An aspartate on a target helix, met by arginines from the binder's CDR1 and CDR3 loops, marked this site on the S23 ribosomal protein from Bacteroidota. The binder was a nanobody. All structures and binding outcomes were computed rather than measured.

Target sequence: MVEKTKFKFEKLRIWQDAMNLGEQINLIADDFPKKEAYNLSSQICRAADSVALNISEGSIVQSKPEFRKFLGYSVRSLAEVVTCLYKASNRAYISDKEFEKLYDCCFKLMNMIIAFRNKI

Starting nanobody: EVQLVESGGGLVQPGGSLTLSCAASGFSIRRFRMAWYRQAPGKKRELVAGIGLLDTTDYMDSVKGRFTISRDNAKNSVYLQMNSLRAEDTAVYYCAARRRSYGGPIEYWGQGTLVTVSS

Folding the sequences together gives this model.
């Protein structure tokens, strides 16, 4: 692992935390019943991965208004993740403790993205 | 072949400490919720501590603050640190693995390790 972090988004805490969220969601969603493979599992994984993807895509553009727009897309994706977490909890696919941890991670990440967006 | 092998049990005085280990083989614990159960003579097997896929932990009330469950996915192992041991902690301790958090059976059980807390 030599000469990593050549892209500026790799150093952003919001991107690092979004990447970790995506991995945690993938791990949890892999255990959902097979009937959810093309429903809740697919929806939550796509939404969670989109958070980091939008941050990285926005960071590469040479336009602060465009970067802010992509950070807005990341916030929207987090709302989708939270809604899917409630569905997973309601269907008893995840424990209360797993729900609380992921819910708090989403909330903190959303606030960090909004704060970052306000500073650029 | 899937196995869960507990170790670290033994005789300890009240107030003492033990660390239990559970080594898994034949599957990766990364995708499993892991737990320790115990069974005292003449009693039903009871959940002592659990650790979820995101390292979220849960404990029975009588062991909170004294016991700590942990996992090391790289070593494919689960641990139970037991501090401030009491006579009522005497039991056979079992490592368990389940895939689902709700509604599913324990998929794998270990053979158990005996913990005796006595003067």
């Amino acid at each position: 692992m030599v000469e990593k972090t050549k892209f500026k988004f790799e150093k952003l805490r919001i991107w690092q935390d979004a990447m970790n969220l995506g991995e945690q969601i993938n791990l949890i969603a892999d255990d959902f019943p097979k009937k959810e493979a093309y429903n809740l599992s697919s929806q939550i994984c796509r939404a969670a991965d989109s958070v980091a993807l939008n941050i990285s895509e926005g960071s590469i553009v040479q336009s602060k208004p465009e970067f802010r727009k992509f950070l807005g897309y990341s916030v929207r994706s987090l709302a989708e993740v939270v809604t899917c977490l409630y569905k997973a909890s309601n269907r008893a696919y995840i424990s209360d403790k797993e729900f609380e941890k992921l819910y708090d991670c989403c909330f903190k990440l959303m606030n960090m993205i909004i704060a970052f967006r306000n500073k650029i | 072949e899937v196995q869960l092998v507990e170790s670290g049990g033994g005789l300890v005085q009240p107030g003492g400490s033990l660390t239990l280990s559970c080594a898994a083989s034949g599957f990766s614990i990364r995708r499993f919720r892991m737990a320790w159960y115990r069974q005292a003579p003449g009693k039903k097997r009871e959940l002592v501590a659990g650790i979820g896929l995101l390292d979220t932990t849960d404990y029975m009330d009588s062991v909170k603050g004294r016991f700590t469950i942990s996992r090391d996915n790289a070593k494919n192992s689960v641990y139970l640190q037991m501090n401030s041991l009491r006579a009522e902690d005497t039991a056979v301790y079992y490592c368990a693995a389940r895939r689902r958090s709700y509604g599913g059976p324990i998929e794998y059980w270990g053979q158990g390790t005996l913990v005796t807390v006595s003067s």

Numbering ran sequentially along each chain, not by an antibody scheme. The aspartate was Asp31, and beside it the target's Leu27 and Ile28 offered a hydrophobic surface to CDR2. Each design was made from, and compared with, the best sequence so far, called the parent sequence.

## Design 1: Gly52→Tyr, Leu53→Phe, Arg100→Gln

The binder's Leu53 rested on target Leu27 and Ile28, while Gly52 grazed target Glu98 and Arg100 brushed target Asp31 and Pro33. According to the prediction, the variant bound worse than the parent sequence. It had no reliable placement on the target, so contacts could not explain the loss.

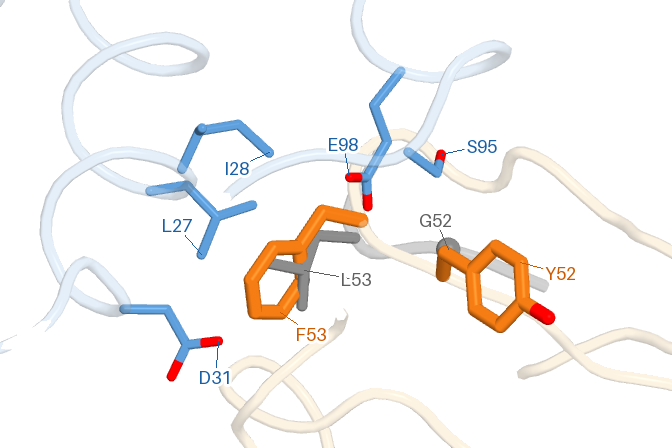
Leu53→Phe and Gly52→Tyr near target Leu27, Ile28 and Glu98, with old side chains gray, new ones orange and target residues blue. Each close-up shows one of several predicted models, with close polar atoms joined by dashes; the text counts only contacts that most of the models share.

## Design 2: Arg99→Phe

Arg99 in CDR3 lay against target Asp31. Predicted affinity worsened with phenylalanine, and no dependable complex emerged. An uncharged ring was probably a poor partner for the carboxylate.

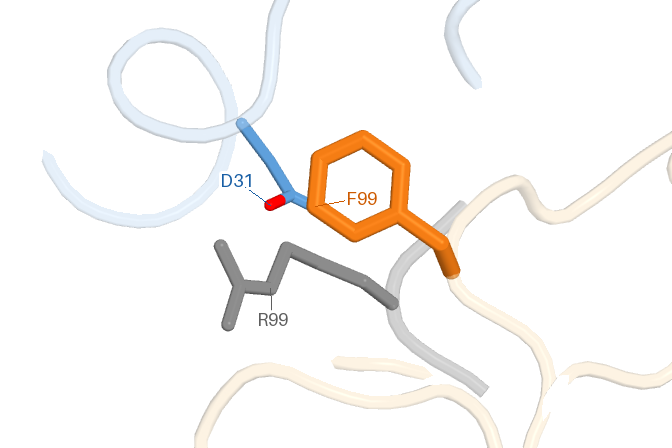
Arg99→Phe beside target Asp31.

## Design 3: Gly52→Tyr

This substitution was tried alone, where the binder's glycine just reached target Glu98. In the model it appeared to compromise binding, leaving the new contacts uncertain. The position may have lacked room for a large side chain.

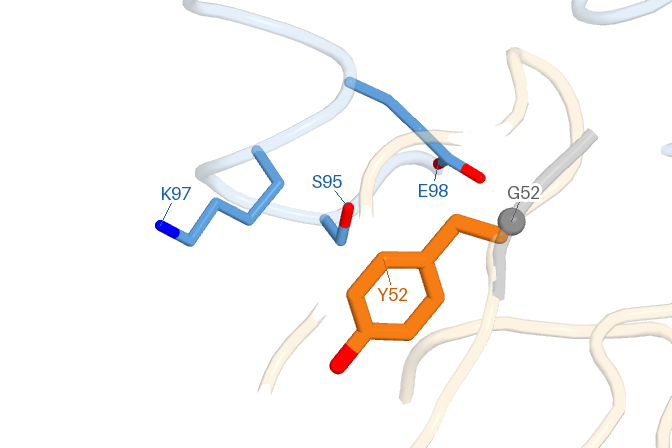
Gly52→Tyr near target Ser95, Lys97 and Glu98.

## Design 4: Leu54→Tyr, Ser101→Asn, Tyr102→Glu

The binder's Leu54 sat among target Gln24, Ile28, Lys101 and Leu102, its backbone hydrogen-bonded to Lys101. In CDR3, Ser101 touched target Ile94 and bonded to the Ser95 backbone, while Tyr102 leaned on target Ala92. Computed binding was diminished by these substitutions. No clear pose remained to show which was responsible.

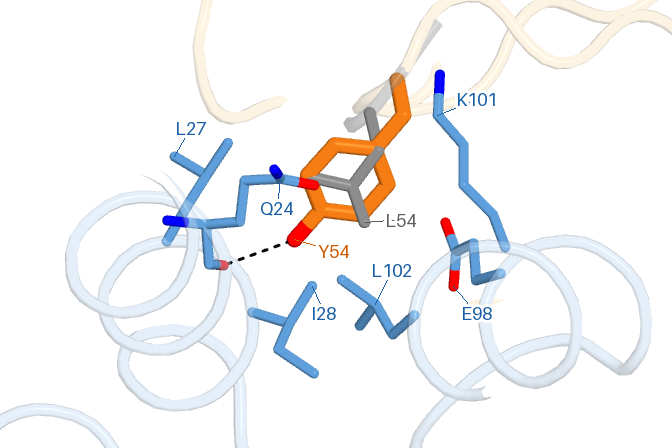
Leu54→Tyr among target Gln24, Ile28, Lys101 and Leu102.

## Design 5: Gly52→Tyr, Leu54→Ser, Thr57→Lys

Within CDR2, Gly52 skimmed target Glu98, Leu54 lay between target Ile28 and Leu102, and the Thr57 backbone bonded to target Lys97. When the substitutions entered the parent sequence, predicted binding declined. The binding geometry was uncertain, and tyrosine at 52, already unfavorable alone, may have been enough to cause the drop.

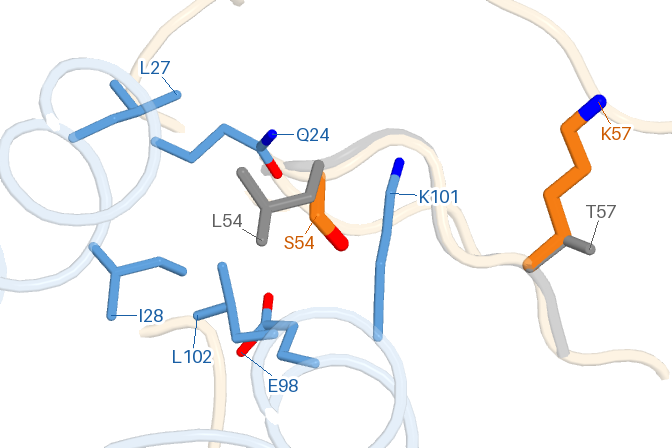
Leu54→Ser and Thr57→Lys laid onto the parent's pose, with target Ile28, Glu98, Lys101 and Leu102.

## Design 6: Gly52→Lys, Leu54→Ile, Arg99→Ser

The old binder residues lay, respectively, near target Glu98, in the patch around Ile28 and against Asp31. The variant was predicted to bind worse than the parent sequence and could not be placed reliably. Crowding at 52, altered branching at 54 or lost charge at 99 could each have contributed.

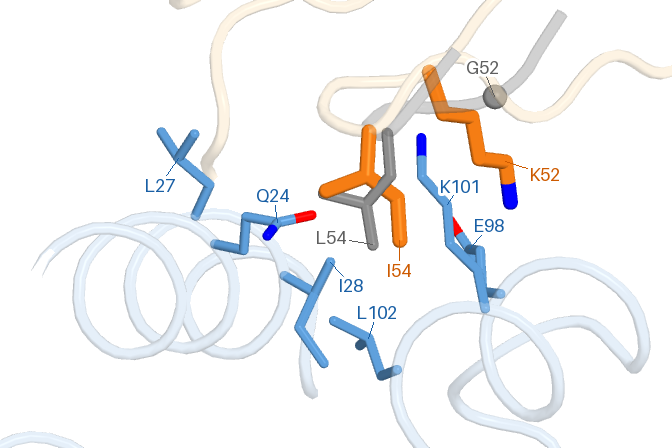
Leu54→Ile and Gly52→Lys near target Ile28, Glu98 and Leu102.

## Design 7: Thr56→Asp

Thr56 in CDR2 rested against target Lys97 and Lys101. With aspartate there, modelled affinity worsened, and no trustworthy contacts could be read. Although an acid might have paired with the lysines, threonine's contact with their hydrocarbon stems perhaps mattered more.

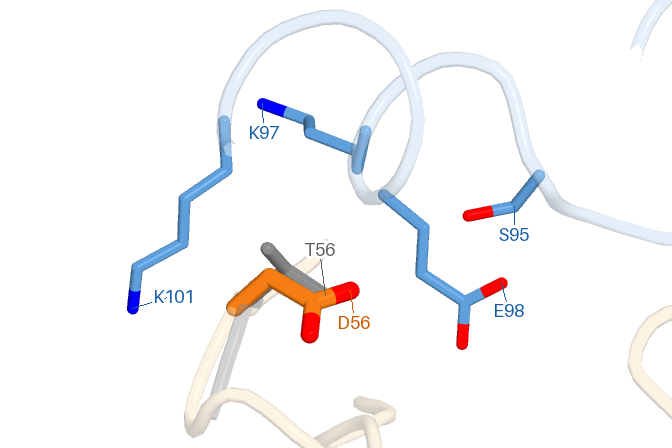
Thr56→Asp beside target Lys97, Glu98 and Lys101.

## Design 8: Leu53→Phe

This substitution was now isolated, at the binder leucine covering target Leu27 and Ile28. By the calculation, it appeared to weaken binding. No convincing pose was found, but since both side chains were hydrophobic, size or shape was the likely problem.

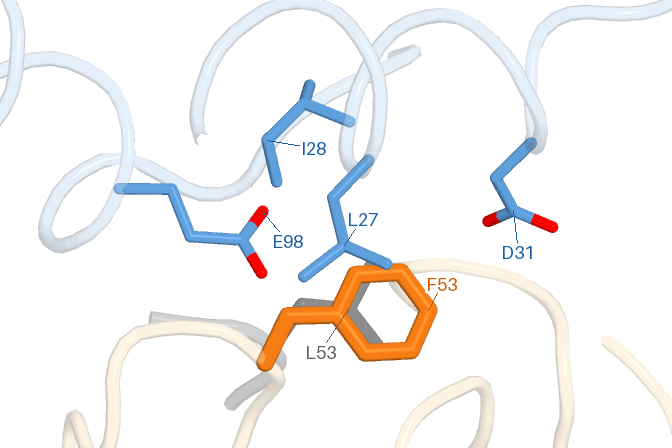
Leu53→Phe beside target Leu27, Ile28 and Asp31.

## Design 9: Leu54→Phe, Arg100→Tyr, Tyr102→Val

The binder's Leu54 occupied the patch around target Ile28, Arg100 lightly touched target Asp31 and Pro33, and Tyr102 met target Ala92. Predicted binding was reduced by the combination. The interface was left unresolved, so an oversized ring at 54 was only one possible cause.

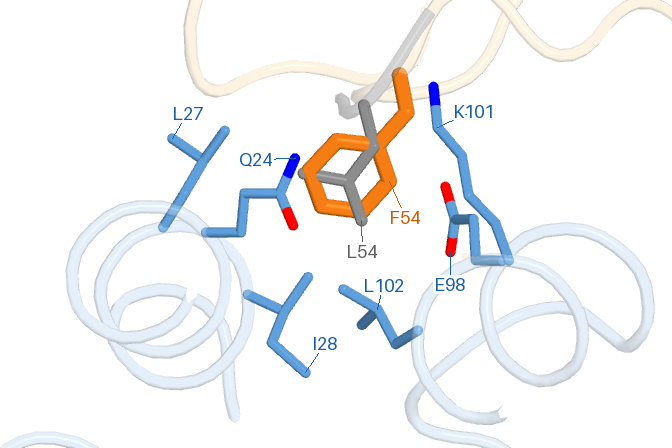
Leu54→Phe among target Gln24, Ile28, Lys101 and Leu102.

## Design 10: Arg30→Lys, Arg33→Tyr, Ser101→Asn

The binder's Arg33 formed salt bridges with target Asp31 and Glu98, Arg30 grazed target Leu27, and Ser101 engaged target Ile94 and Ser95. With these substitutions introduced, computed binding declined, and the nanobody's placement became doubtful. Removing the charge at 33 was a plausible cause, though it was never tested alone.

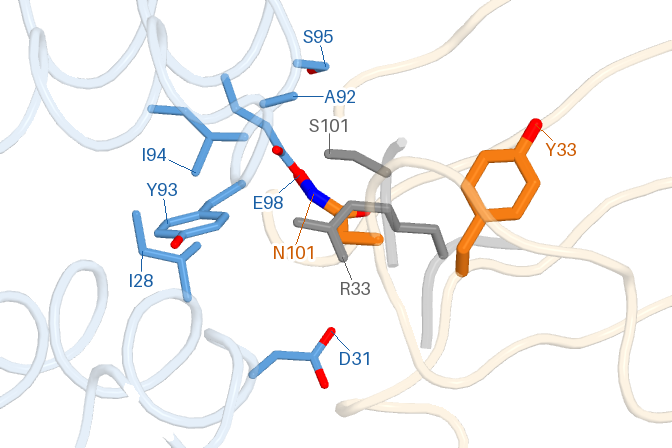
Ser101→Asn and Arg33→Tyr near target Asp31, Ile94, Ser95 and Glu98.

## Design 11: Ser101→Val

The binder's Ser101 lay on target Ile94 and hydrogen-bonded to the Ser95 backbone. According to the prediction, the valine variant bound better, and it became the parent sequence. Valine gave up the hydrogen bond and fitted against both Ile94 and Ser95. This target loop apparently rewarded a small nonpolar group, which cost less to remove from water than a hydroxyl.

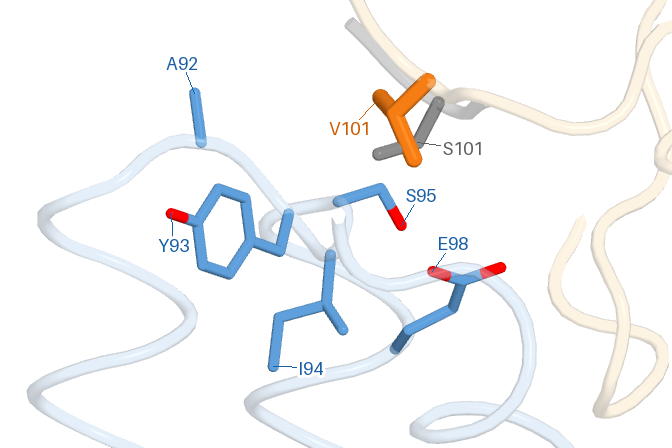
Ser101→Val beside target Tyr93, Ile94 and Ser95.

## Design 12: Tyr102→Arg, Gly104→Asp, Pro105→Gly

In CDR3, Tyr102 touched target Ala92, while Gly104 and Pro105 made no lasting contact. Predicted affinity improved, and all three substitutions were kept.

Arg102 retained the Ala92 contact and hydrogen-bonded to the backbone of target Arg91. Nearby, the binder's Arg100 bonded to the backbone of target Asp31 and Val101 reached target Tyr93, although Arg99 lost a salt bridge to Asp31. The loop may have resettled as a whole, and no single substitution could be credited.

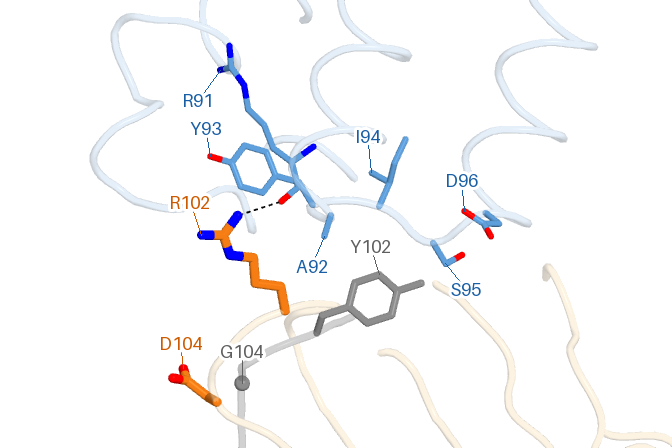
Tyr102→Arg and Gly104→Asp near target Arg91, Ala92 and Tyr93.

## Design 13: Glu107→Gln

The binder's Glu107 had no persistent contact with the target. In the model the substitution appeared neutral, and it was not kept. Glutamine made no steady contact either, which may explain the indifference, although the binder's Arg99 regained its salt bridge to target Asp31.

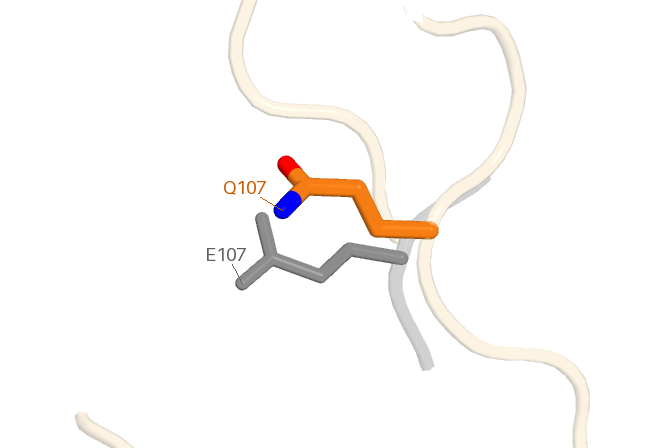
Glu107→Gln, with no target residue close enough to be drawn.

## Design 14: Ser28→Thr, Arg100→Gly, Glu107→Gln

The binder's Arg100 hydrogen-bonded to the backbone of target Asp31, while its Ser28 and Glu107 lay outside the interface. Predicted binding was enhanced, and this design became the parent sequence.

Gly100 bonded to Asp31 through its own backbone, and the other new residues made no steady contact. In CDR2, Leu53 reached target Asp31, Thr56 shifted from target Lys101 to Glu98, and Thr57 recovered its backbone bond to target Lys97. In CDR3, Val101 left target Ser95 and Arg102 lost its bond to target Arg91. Glycine's flexibility may have allowed this reseating, though the substitutions came together.

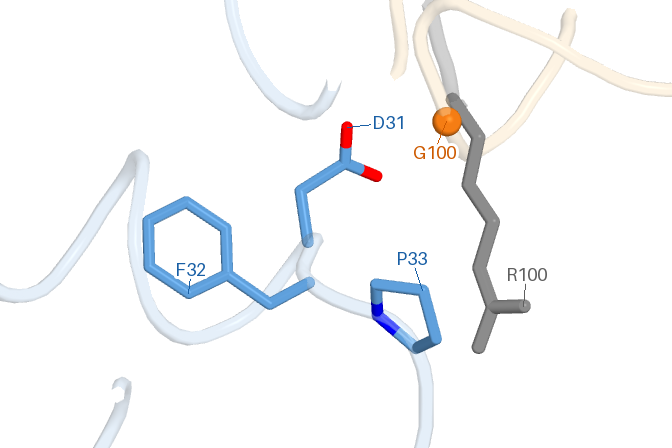
Arg100→Gly beside target Asp31, Phe32 and Pro33.

## Design 15: Leu54→Phe, Arg99→Tyr, Arg102→Met

By now the binder's Arg99 formed salt bridges with target Asp30 and Asp31 and bonded to the Asp30 backbone. Its Leu54 had added target Glu98 to the earlier contacts, and Arg102 touched target Ala92. When the substitutions were introduced, predicted binding declined steeply and no credible complex remained. Unfavorable results had already followed rings at 54 and 99, making both likely contributors.

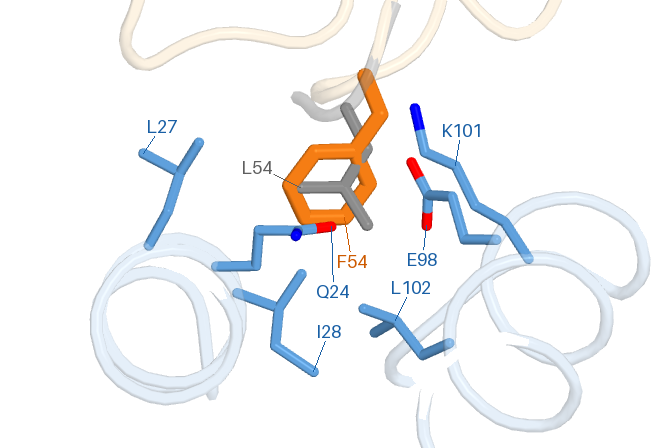
Leu54→Phe among target Ile28, Glu98, Lys101 and Leu102.

## Design 16: Ile106→Glu

Ile106 in CDR3 made no stable contact with the target. The variant was predicted to bind better than the parent sequence and replaced it. Glutamate found no steady partner either, and the binder's Arg102 lost its contact with target Ala92, so the contacts did not explain the gain.

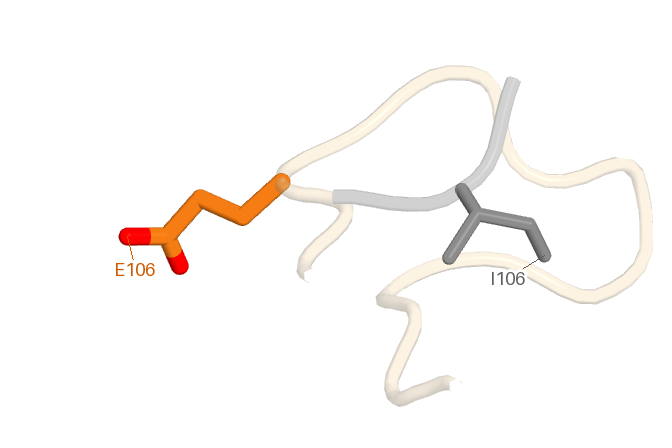
Ile106→Glu with the old binder laid onto the new pose and no target residue near enough to be drawn.

## Design 17: Gly100→Arg

This substitution restored arginine where the binder's glycine backbone bonded to target Asp31. Computed affinity worsened sharply.

Arginine again bonded to the Asp31 backbone. In CDR2, Leu53 lost target Asp31, and Leu54 and Thr56 lost target Glu98, while earlier contacts with target Lys101, Ser95 and Ala92 returned. This reversal of much of the shift in design 14 suggested that glycine helped CDR2 to seat well.

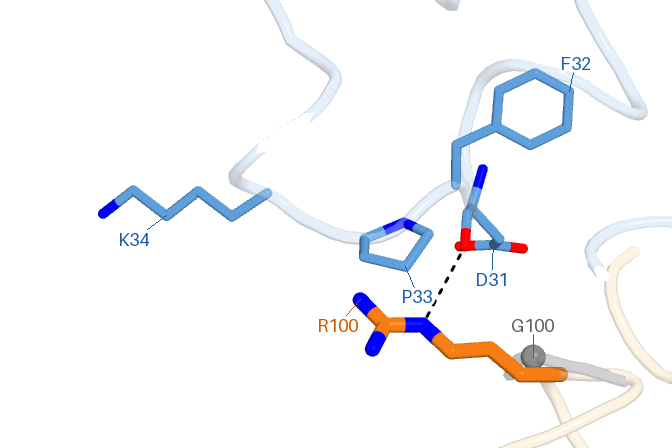
Gly100→Arg beside target Asp31, Phe32, Pro33 and Lys34.

## Design 18: Leu54→Trp

The binder's Leu54 nestled among target Gln24, Ile28, Glu98, Lys101 and Leu102. By the prediction, tryptophan appeared to compromise binding severely. No reliable pose was obtained, and the indole was probably too large for the space between the target's helices.

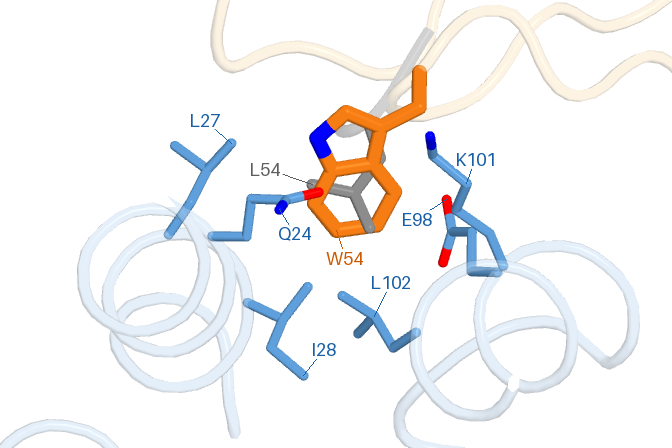
Leu54→Trp among target Gln24, Ile28, Glu98, Lys101 and Leu102.

## What the predictions favored

Design 16 was the best overall, with far better predicted binding than the start. It carried Ser28→Thr, Arg100→Gly, Ser101→Val, Tyr102→Arg, Gly104→Asp, Pro105→Gly, Ile106→Glu and Glu107→Gln.

Final nanobody: EVQLVESGGGLVQPGGSLTLSCAASGFTIRRFRMAWYRQAPGKKRELVAGIGLLDTTDYMDSVKGRFTISRDNAKNSVYLQMNSLRAEDTAVYYCAARRGVRGDGEQYWGQGTLVTVSS

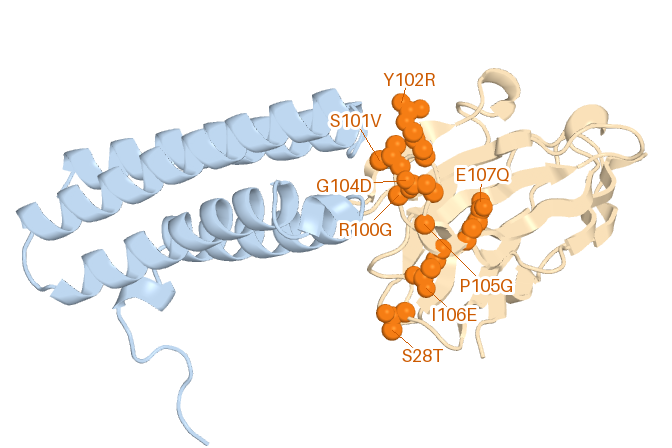
The final complex, with the target pale blue, the binder pale orange and side chains that differ from the start as orange spheres.

The predictions favored positive charge facing the target's acidic residues. In the confidently modelled final interface, the binder's Arg31 paired with target Asp30, Arg33 with target Asp31 and Glu98, and Arg99 with both aspartates. The binder's Asp58 supplied the opposite charge for target Lys97.

They also favored the original CDR2, with Leu53 and Leu54 on the hydrophobic surface of target Leu27, Ile28 and Leu102, flanked by the binder's small Gly52 and uncharged Thr56. In CDR3 they preferred glycine at 100 beside target Asp31 and valine at 101 against target Tyr93 and Ile94. Glutamate at 106 helped for no evident reason, and arginine at 102 was favored only within a group.

The substitutions to avoid, each predicted to harm binding alone, were tyrosine at 52, phenylalanine at 53 or 99, aspartate at 56 and, most strongly, tryptophan at 54 or arginine at 100. Overall, the modelled target preferred leucines on its hydrophobic patch, arginines at its acids and small residues at binder positions 100 and 101.